Biochemist: The target is an EF-hand domain-containing protein from the grapevine, Vitis vinifera, and the sequence shown may be only one domain of it. EF-hands are helix-loop-helix motifs that typically bind calcium. The binder is a nanobody, and residue numbers simply count along each chain.
Target sequence: MPIFVPKTIPSKSPLPEQQLKKIFKQHDTNGDGQLNKAELKQAFQHLGALIPGWRAHRALHHADTDGDGCISEKEMKDLVEYAAKFGYRARSAGISSVTCR
Starting nanobody: EVQLVESGGGQVETGGSLRLSCQASGSTFSTYDMAWFRQRPGKEREFVATISSSGGLTTYGSSVKGRFTISRDNAKSTVYLQMNSLKPEDTAVYYCYAERYYPYSWGQGTQVTVSS

Co-folded model of the target and the binder:
């Protein structure tokens, strides 16, 4: 089956929160149900953030309500709501990092 | 809608200093993380510095750390970039960026030219 890198015009509308959640969950590369800062950075880089390390740091500050340095499953809603503010759109990405699970 | 206007660019000798300003129009400036990017000749835009909405946190690109300082005055809706110890490789168009308005969050840019 074809796996291709679409040469596409960016979507005219932001990704829905359901898609954002899916992308974040796909970056849980060790499968522990949590996202650490490195996994968040990779997710924001995939989404096209211009400063993914900064964005990951700020996202942890906003969504890591128990202060353990990771985003848990229950904090995922807060992370997704935070990320939605930035208007990320579908991108013509090549190989996705989602295969690490 | 937010419009961003950069100013303060110009020509300066190696070792010199310049201060760039970015004036924002719009009512919500104090809610945005702000950043400076630059585009050197023949290169893609690159990150220079960013500052949190409150001004309490900053981060710099490795090539400018220790030489450049980002700051903001939320009462004046302005972000600044103080550039010291300038080098020819700092020659670029410098852009202001408001992180909530992708892709419409760029200013028009201000040219900085550092002569040897």
């Amino acid at each position: 089956m074809p796996i291709f890198v679409p040469k596409t015009i960016p979507s005219k509308s932001p990704l829905p929160e359901q898609q954002l959640k899916k992308i974040f969950k796909q970056h849980d590369t060790n499968g522990d149900g949590q996202l650490n800062k490195a996994e968040l950075k990779q997710a924001f880089q995939h989404l096209g953030a211009l400063i993914p390390g900064w964005r990951a740091h700020r996202a942890l500050h906003h969504a890591d309500t128990d202060g353990d340095g990771c985003i848990s499953e229950k904090e995922m809603k807060d992370l997704v709501e935070y990320a939605a503010k930035f208007g990320y759109r579908a991108r013509s990405a090549g190989i996705s990092s989602v295969t690490c699970r | 809608e937010v419009q961003l206007v950069e100013s303060g660019g110009g020509q300066v000798e190696t070792g010199g200093s310049l201060r760039l300003s970015c004036q924002a129009s719009g009512s919500t400036f104090s809610t945005y993380d702000m950043a400076w990017f630059r585009q050197r000749p023949g290169k893609e835009r690159e990150f220079v510095a960013t500052i949190s909405s409150s001004g309490g946190l900053t981060t710099y690109g490795s090539s400018v750390k220790g030489r450049f300082t980002i700051s903001r005055d939320n009462a004046k809706s302005t972000v600044y970039l103080q550039m010291n110890s300038l080098k020819p490789e700092d020659t670029a168009v410098y852009y202001c960026y408001a992180e909530r308005y992708y892709p419409y969050s760029w200013g028009q840019g201000t040219q900085v030219t550092v002569s040897s």
How does this starting design sit?

Structural biologist: One thing first: everything said here about structure or binding comes from computed models and their interface scores, not from laboratory measurement. In the model, the nanobody sits over a target helix carrying Trp54, Arg55 and Arg58, and over the loop just before it, which includes Leu50 and Ile51. Binder Asp33, in CDR1, hydrogen-bonds to target Trp54 and forms salt bridges with target Arg55 and Arg58. Binder Thr50, Ser52, Leu57 and Thr59, from CDR2 and its edge, gather around the same tryptophan. In CDR3, Glu99 pairs with target Arg55 while Tyr97 lies on target Leu50. Framework residues Phe37, Phe47 and Trp106 cover the target's Leu50 and Ile51 region.

Biochemist: Take a first variant with three substitutions, D33T, I51M and S53N. Asp33 has the contacts you just gave. Ile51 and Ser53, both in CDR2, only graze target Trp54 and Arg58 respectively. What happens?

Structural biologist: It scores below the starting design, which stays the working design. The model no longer places this binder confidently on the target, so there are no new contacts to interpret. Threonine has no negative charge to offer the two arginines, which may matter, but three changes arrive together and none can be singled out.

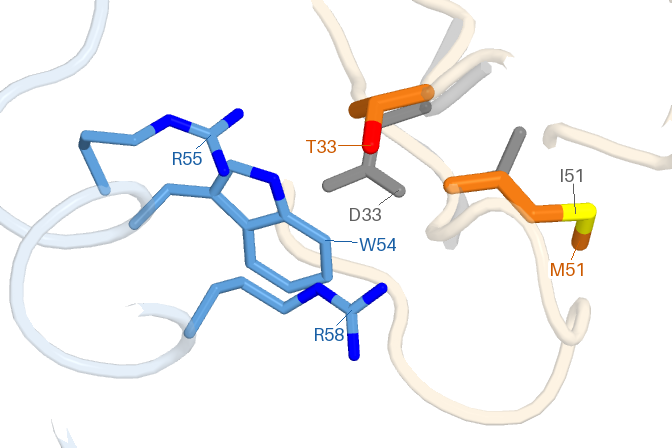
D33T and I51M, with the variant laid onto the earlier design's pose: old side chains gray, new ones orange, and target residues Trp54, Arg55 and Arg58 blue. The close-ups each come from a single predicted structure, whose polar contacts are dashed; the text follows the consensus of the predictions, so the two can differ.

Biochemist: Next, S53N again, now with L57S and Y97V, and with Asp33 left in place. Ser53 grazes target Arg58, Leu57 rests on target Trp54, and Tyr97 covers target Leu50.

Structural biologist: This variant scores above the starting design, so all three substitutions are carried forward in a new working design. Asn53 now hydrogen-bonds to target Arg58, Ser57 touches target Trp54 and His57 only lightly, and Val97 still covers target Leu50. Binder Glu99 also gains a hydrogen bond to target Trp54. Asparagine's polar side chain probably suits the arginine, but the gain belongs to the trio, not to any one member.

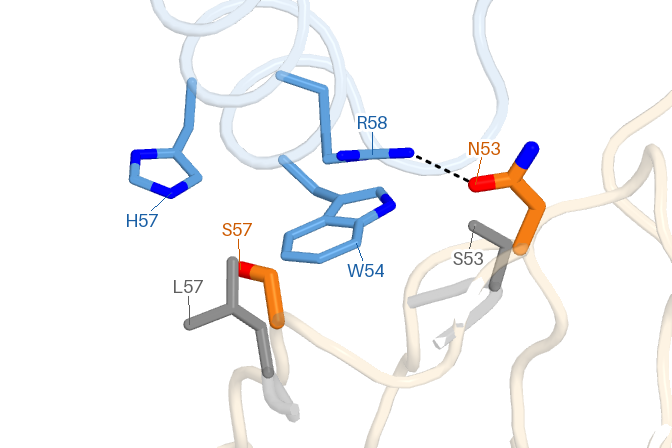
L57S and S53N, with target residues Trp54, His57 and Arg58.

Biochemist: S52E puts an acid in CDR2. Ser52 lies against target Trp54 and Arg58. Does a negative charge beside that arginine help?

Structural biologist: The modelled interaction gets weaker, and the working design stands. Glu52 does form a salt bridge with target Arg58. Yet Asp33 loses its own salt bridge to that arginine and its packing on target Trp54, and Asn53 loses its hydrogen bond to Arg58. Glu99 shifts too, reaching target Leu50 with a side-chain hydrogen bond to its backbone. The likely reason is that the new acid competes for an arginine the binder already engages.

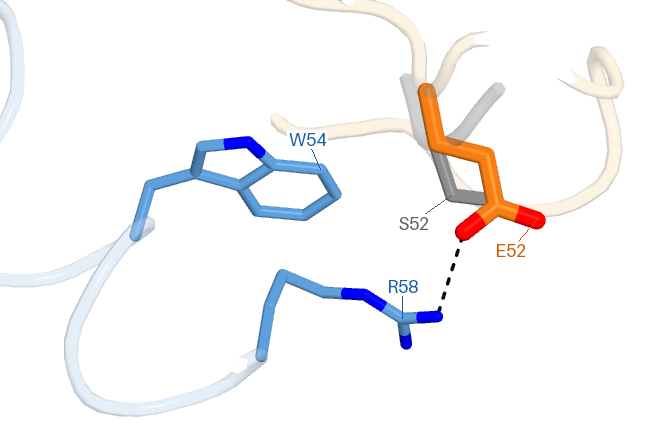
S52E, with target residues Trp54 and Arg58.

Biochemist: Now to CDR3, with Y104V. What does the tyrosine do there?

Structural biologist: The side chain of Tyr104 hydrogen-bonds to the backbone of target Gly48 and covers target Ala49 and Leu50. With valine, the score is about level with the working design, which is kept. Val104 makes only slight contact with target Leu50, and Glu99 drops its hydrogen bond to target Trp54. Losses like these might be expected to cost something, and the contacts don't explain why they don't.

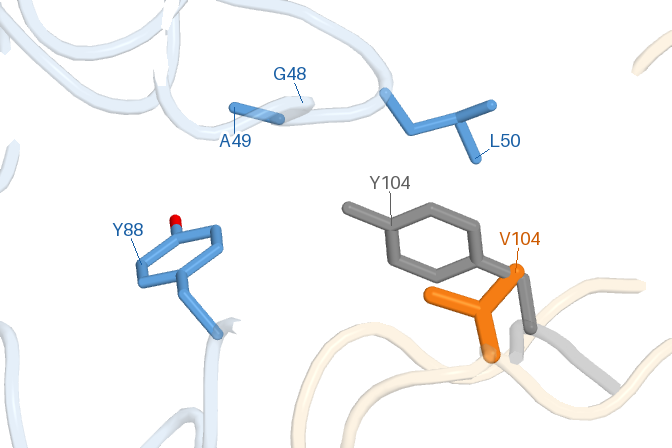
Y104V, with target residues Gly48, Ala49, Leu50 and Tyr88.

Biochemist: D33F changes the CDR1 aspartate alone. It trades the hydrogen bond to target Trp54 and the salt bridges to target Arg55 and Arg58 for a large aromatic ring.

Structural biologist: This one scores far below the working design and is dropped. Phe33 lies against target Arg55, but the salt bridges are gone. Around it, Ser52 comes away from target Trp54, and the hydrogen bonds from Asn53 to target Arg58 and from Glu99 to target Trp54 disappear, though Glu99 now rests on target Leu50. The probable cause is the lost negative charge, which a phenyl ring cannot replace next to two arginines.

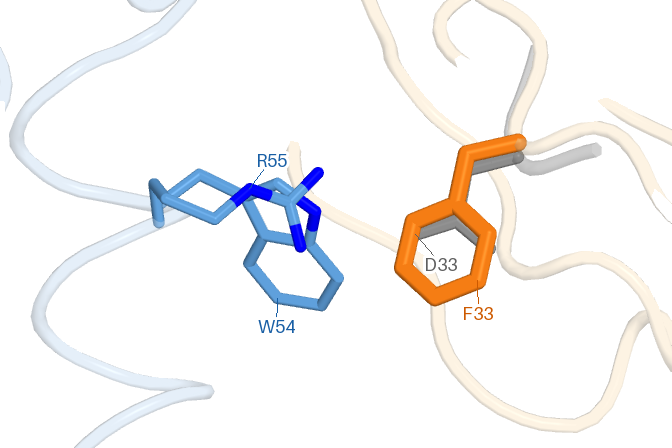
D33F, with the old binder laid onto the new pose, and target residues Trp54 and Arg55.

Biochemist: Another triple: T50N and S52N in CDR2, with Y102F in CDR3. Thr50 touches target Ile51 and Trp54, Ser52 touches target Trp54 and Arg58, and Tyr102 rests on target Pro10.

Structural biologist: The triple scores below the working design, which remains in place. Asn50 keeps both its neighbors, but Asn52 keeps only target Trp54. Phe102 moves to target Gly87 and Arg89, and its backbone hydrogen-bonds to target Phe86 and Arg89. Elsewhere, Asp33 loses its salt bridge to target Arg58, Asn53 its hydrogen bond to the same arginine, and Glu99 its hydrogen bond to target Trp54, while Glu99 gains packing on target Leu50. The weakened hold on Arg58 may account for the drop, but this variant cannot say which substitution causes it.

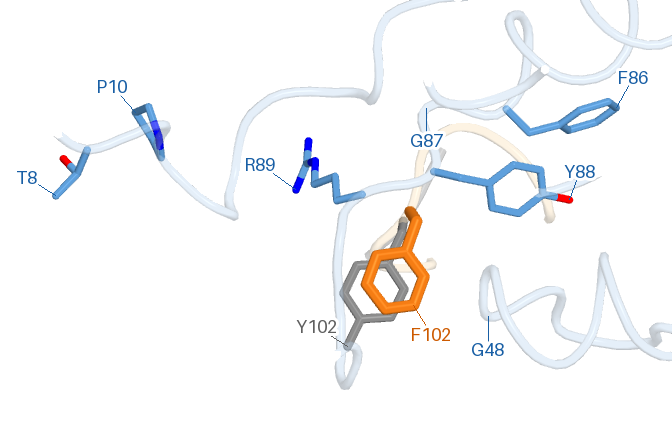
Y102F, with target residues Thr8, Pro10, Gly48, Phe86, Gly87, Tyr88 and Arg89.

Biochemist: Then test Y102F by itself, with Tyr102 again starting from target Pro10.

Structural biologist: Alone, it makes no real difference to the score, and the working design is unchanged. Phe102 leaves target Pro10 for target Arg89, resting on it and hydrogen-bonding to it through the binder's backbone. Losing the tyrosine hydroxyl seems to matter little. That points suspicion for the triple at T50N and S52N, though not at either one separately.

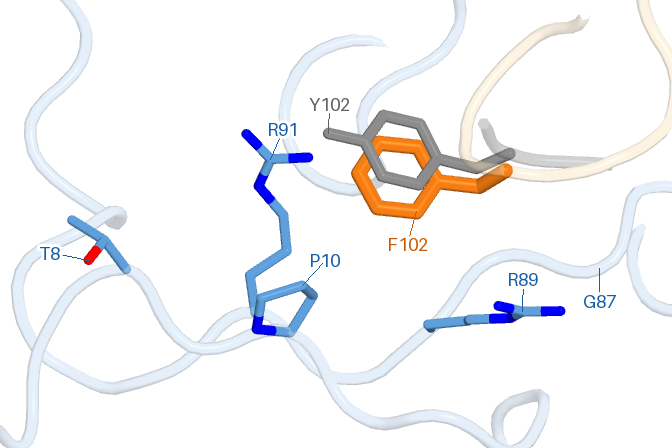
Y102F, with target residues Thr8, Pro10, Gly87, Arg89 and Arg91.

Biochemist: V97I, also in CDR3, adds one carbon to a side chain that sits on target Leu50.

Structural biologist: The two score about the same, so valine stays. Ile97 covers the same target leucine. Both side chains are greasy and similar in size, which probably explains the tie.

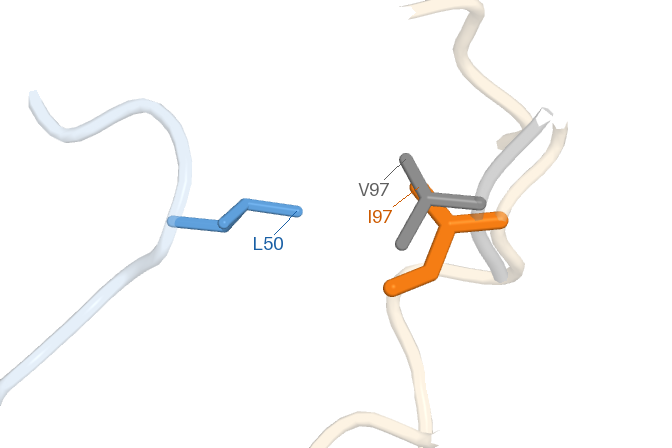
V97I, with target residue Leu50.

Biochemist: S57K brings a long, positively charged side chain into CDR2, where Ser57 has only light contact with target Trp54 and His57.

Structural biologist: Nothing much changes in the score, and the working design keeps its serine. Lys57 rests more fully on target Trp54 but no longer meets target His57. The extra reach seems to earn little, perhaps because this position lies at the margin of the contact.

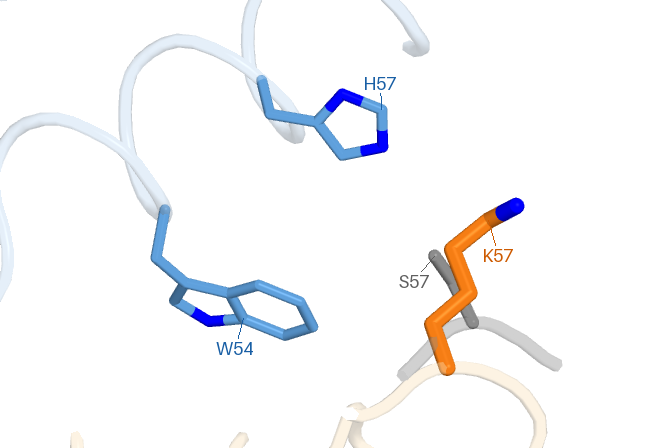
S57K, with target residues Trp54 and His57.

Biochemist: Back to CDR1 with D33V, a smaller hydrophobic replacement for the aspartate that bonds to target Trp54, Arg55 and Arg58.

Structural biologist: The score falls far below that of the working design, so Asp33 stays. The model finds no trustworthy placement for the variant, and its contacts can't be read. As with phenylalanine, the likely problem is a neutral side chain where two target arginines call for a negative one.

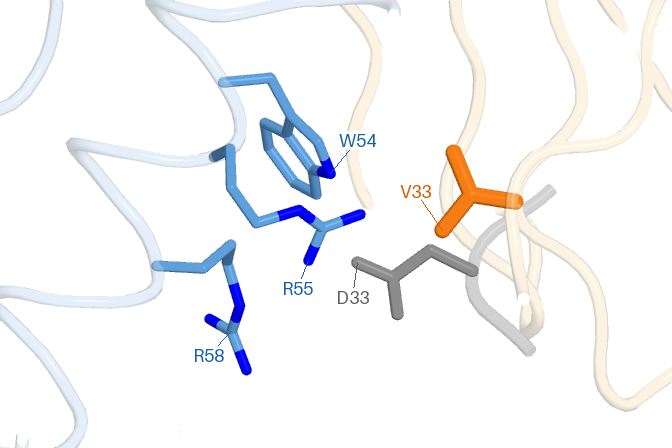
D33V, with target residues Trp54, Arg55 and Arg58.

Biochemist: S57G strips position 57 of its side chain altogether. Serine there makes light contact with target Trp54 and His57.

Structural biologist: Again the score is essentially level, and the working design holds. Gly57 still grazes target Trp54. Serine, lysine and glycine all come out alike, which suggests the side chain here carries little of the predicted binding.

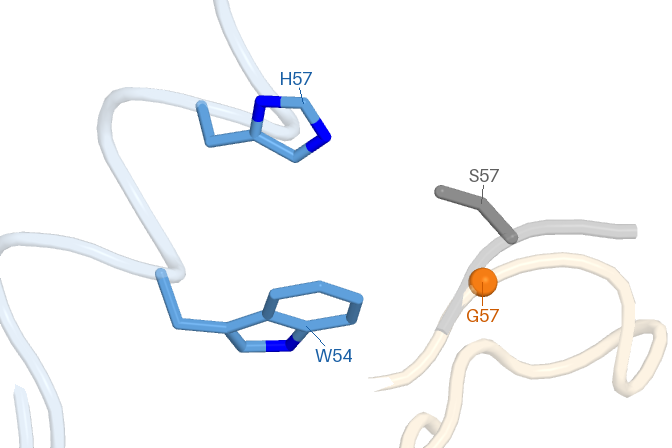
S57G, with target residues Trp54 and His57.

Biochemist: Y102V in CDR3 replaces the aromatic ring on target Pro10 with a small, branched side chain.

Structural biologist: That variant scores above the working design and takes its place, so Val102 is carried forward. Val102 leaves target Pro10, rests on target Tyr88, and pairs backbone to backbone with target Phe86. Glu99 gives up its hydrogen bond to target Trp54 along the way. A compact hydrophobic side chain probably suits this spot, with the backbone pairing as a likely help.

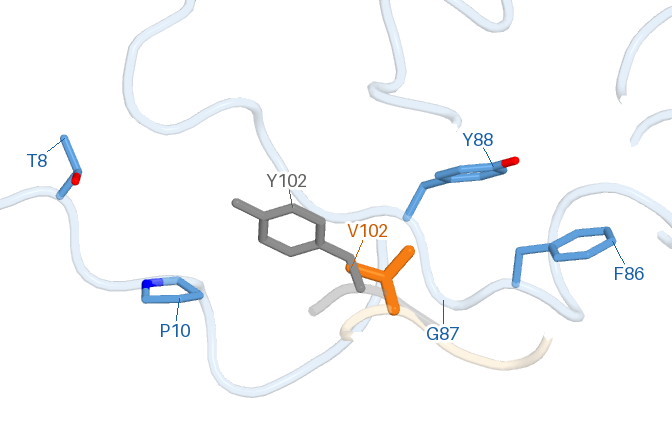
Y102V, with target residues Thr8, Pro10, Phe86, Gly87 and Tyr88.

Biochemist: Try V102H on that new working design. Histidine is polar and aromatic, and Val102 currently touches target Tyr88 and pairs with the backbone of target Phe86.

Structural biologist: The modelled interaction weakens, and valine is retained. Oddly, His102 keeps both of those contacts, and Glu99 even regains its hydrogen bond to target Trp54. The contacts don't explain the loss. At most, they show that the backbone pairing is not enough on its own.

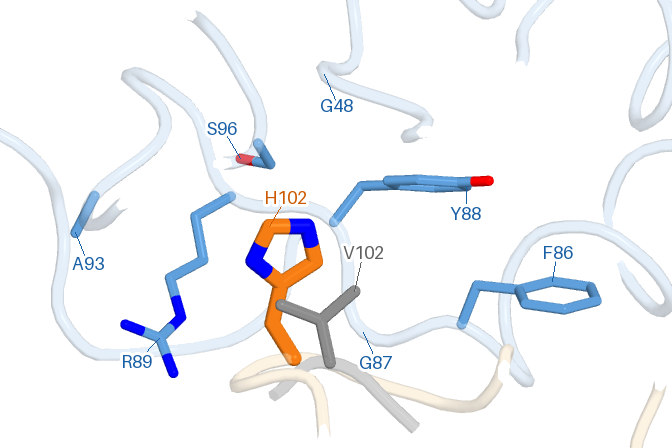
V102H, with target residues Gly48, Phe86, Gly87, Tyr88, Arg89, Ala93 and Ser96.

Biochemist: Y104W enlarges the aromatic group at position 104, in CDR3. In the current working design, Tyr104 rests on target Leu50.

Structural biologist: This substitution scores above the working design and is carried forward. Trp104 covers target Leu50, Phe86 and Tyr88 together, and neighboring Val102 picks up target Gly87. The broader aromatic surface probably bridges these hydrophobic residues better. Size isn't a simple rule here, though, since valine matched tyrosine at this position in the earlier background.

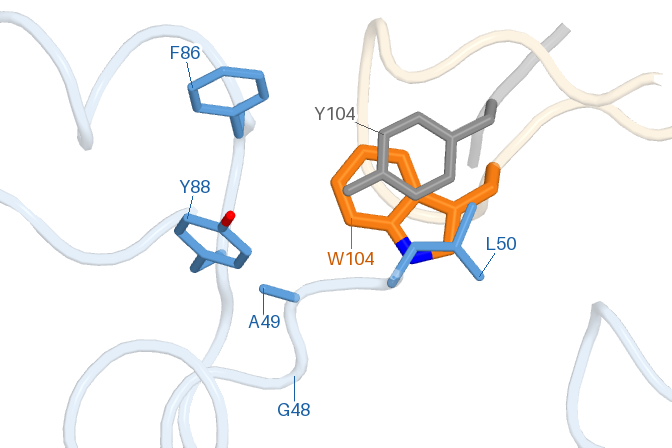
Y104W, with target residues Gly48, Ala49, Leu50, Phe86 and Tyr88.

Biochemist: Three at once: D33E in CDR1, with R100Q and P103W in CDR3. Glutamate keeps the charge of Asp33, which still bonds to target Trp54, Arg55 and Arg58. Arg100 brushes target Lys85 and Phe86, and Pro103 has no lasting contact.

Structural biologist: Together they score far below the working design, and none is kept. Glu33 reproduces every contact of the aspartate, while Gln100 and Trp103 find no lasting partner. In CDR2, Thr50 loses a hydrogen bond to target Trp54, Ser52 its packing on target Arg58, and Asn53 its hydrogen bond to that arginine. Glutamate's extra length might disturb these neighbors, but the trio can't be untangled.

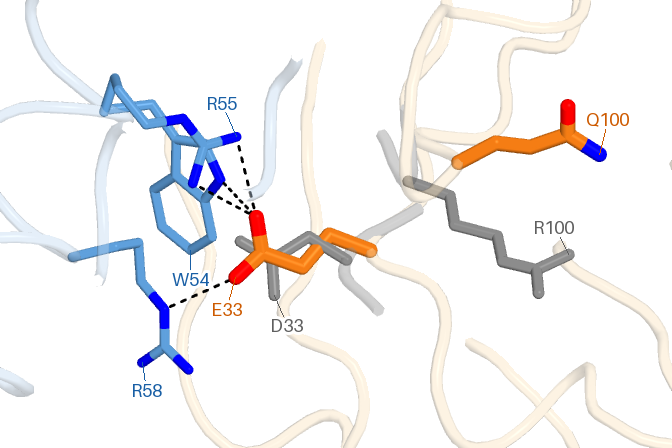
D33E and R100Q, with target residues Trp54, Arg55 and Arg58.

Biochemist: E99I tests the CDR3 acid. Glu99 forms a salt bridge with target Arg55 and also rests on target Leu50.

Structural biologist: The variant lands far below the working design, and glutamate stays. The model loses its confident placement, so no isoleucine contacts can be described. Isoleucine could suit Leu50 but cannot answer the charge on Arg55, which is the probable reason.

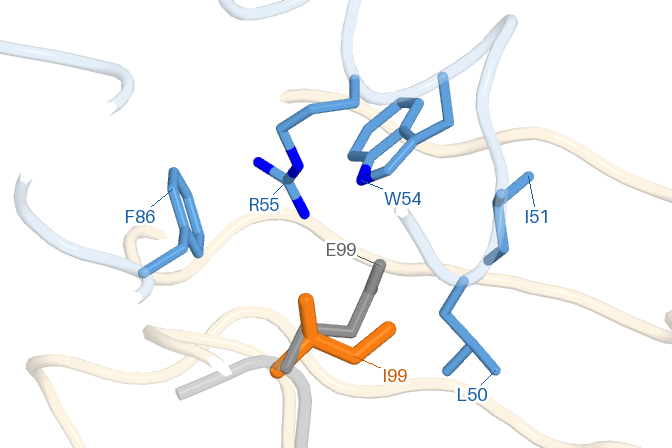
E99I, with the variant laid onto the earlier design's pose, and target residues Leu50, Ile51, Trp54, Arg55 and Phe86.

Biochemist: V102P swaps valine for a rigid residue. Val102 rests on target Gly87 and Tyr88 and keeps its backbone pairing with target Phe86.

Structural biologist: The modelled interaction gets much weaker, leaving the working design as it was. Pro102 shifts onto target Arg89, the backbone pairing vanishes, and Trp104 comes off target Phe86. Proline's ring restricts the backbone, which plausibly spoils the pairing.

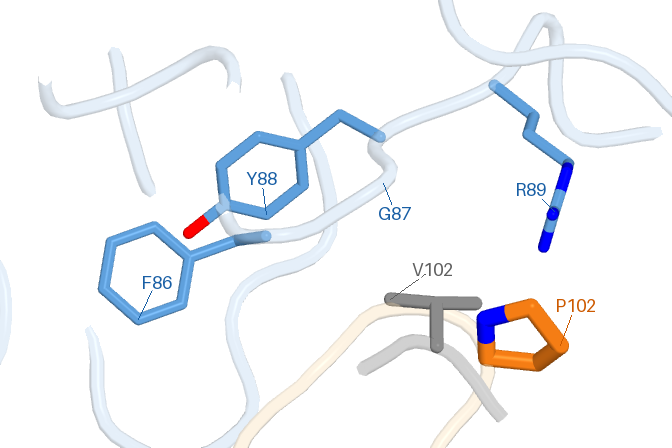
V102P, with target residues Phe86, Gly87, Tyr88 and Arg89.

Biochemist: S52V returns to CDR2, where Ser52 lies on target Trp54 and Arg58.

Structural biologist: It scores below the working design, so serine stays. Val52 touches the same two target residues, but Asp33 loses its hydrogen bond to and packing on target Trp54, and its salt bridge to target Arg58. The bulkier side chain probably disturbs the aspartate beside it.

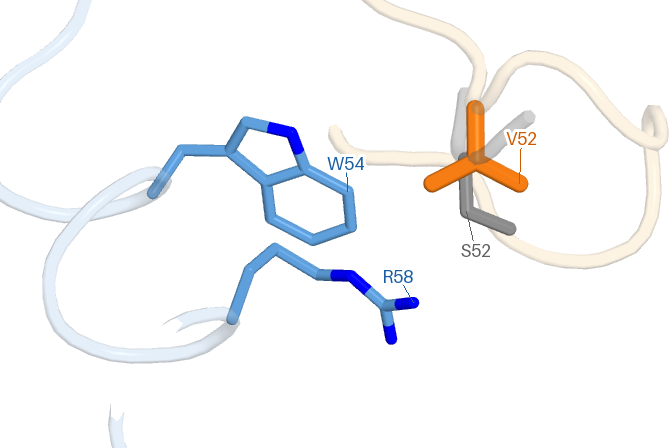
S52V, with target residues Trp54 and Arg58.

Biochemist: So which design stands best overall?

Structural biologist: The one carrying S53N, L57S, Y97V, Y102V and Y104W. It scores far above the starting design, and its modelled interface is confident.
Final design: EVQLVESGGGQVETGGSLRLSCQASGSTFSTYDMAWFRQRPGKEREFVATISNSGGSTTYGSSVKGRFTISRDNAKSTVYLQMNSLKPEDTAVYYCVAERYVPWSWGQGTQVTVSS

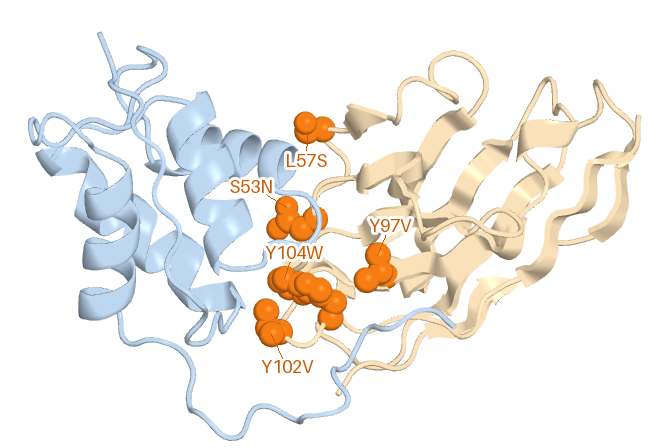
The whole final complex, with the target in pale blue, the binder in pale orange, and the side chains that differ from the start as orange spheres.

Biochemist: What does this target want from a binder, then?

Structural biologist: The predictions favor negative charge facing the target's arginines. Asp33 serves Arg55 and Arg58, and Glu99 serves Arg55. Neutral replacements tested alone, valine or phenylalanine at 33 and isoleucine at 99, all score far lower. Glutamate at 33 remains unresolved, because it was tried only in company.

Biochemist: And around those acids?

Structural biologist: Position 52 favors a small serine. Valine and glutamate both weaken the prediction and disturb Asp33, so a further acid there is best avoided. Asn53 offers a fitting hydrogen bond to target Arg58, though its own contribution was never isolated. Position 57 tolerates serine, glycine or lysine, and position 97 accepts valine or isoleucine over target Leu50.

Biochemist: That leaves the other end of CDR3.

Structural biologist: There, the predictions favor valine at 102, beside target Tyr88 and paired with the backbone of Phe86. Histidine scores lower and proline much lower. At 104 they favor tryptophan, spread over target Leu50, Phe86 and Tyr88. Thr59, Tyr101 and the framework residues Phe37, Phe47 and Trp106 also touch the target, but with no substitutions tried there, their importance remains open.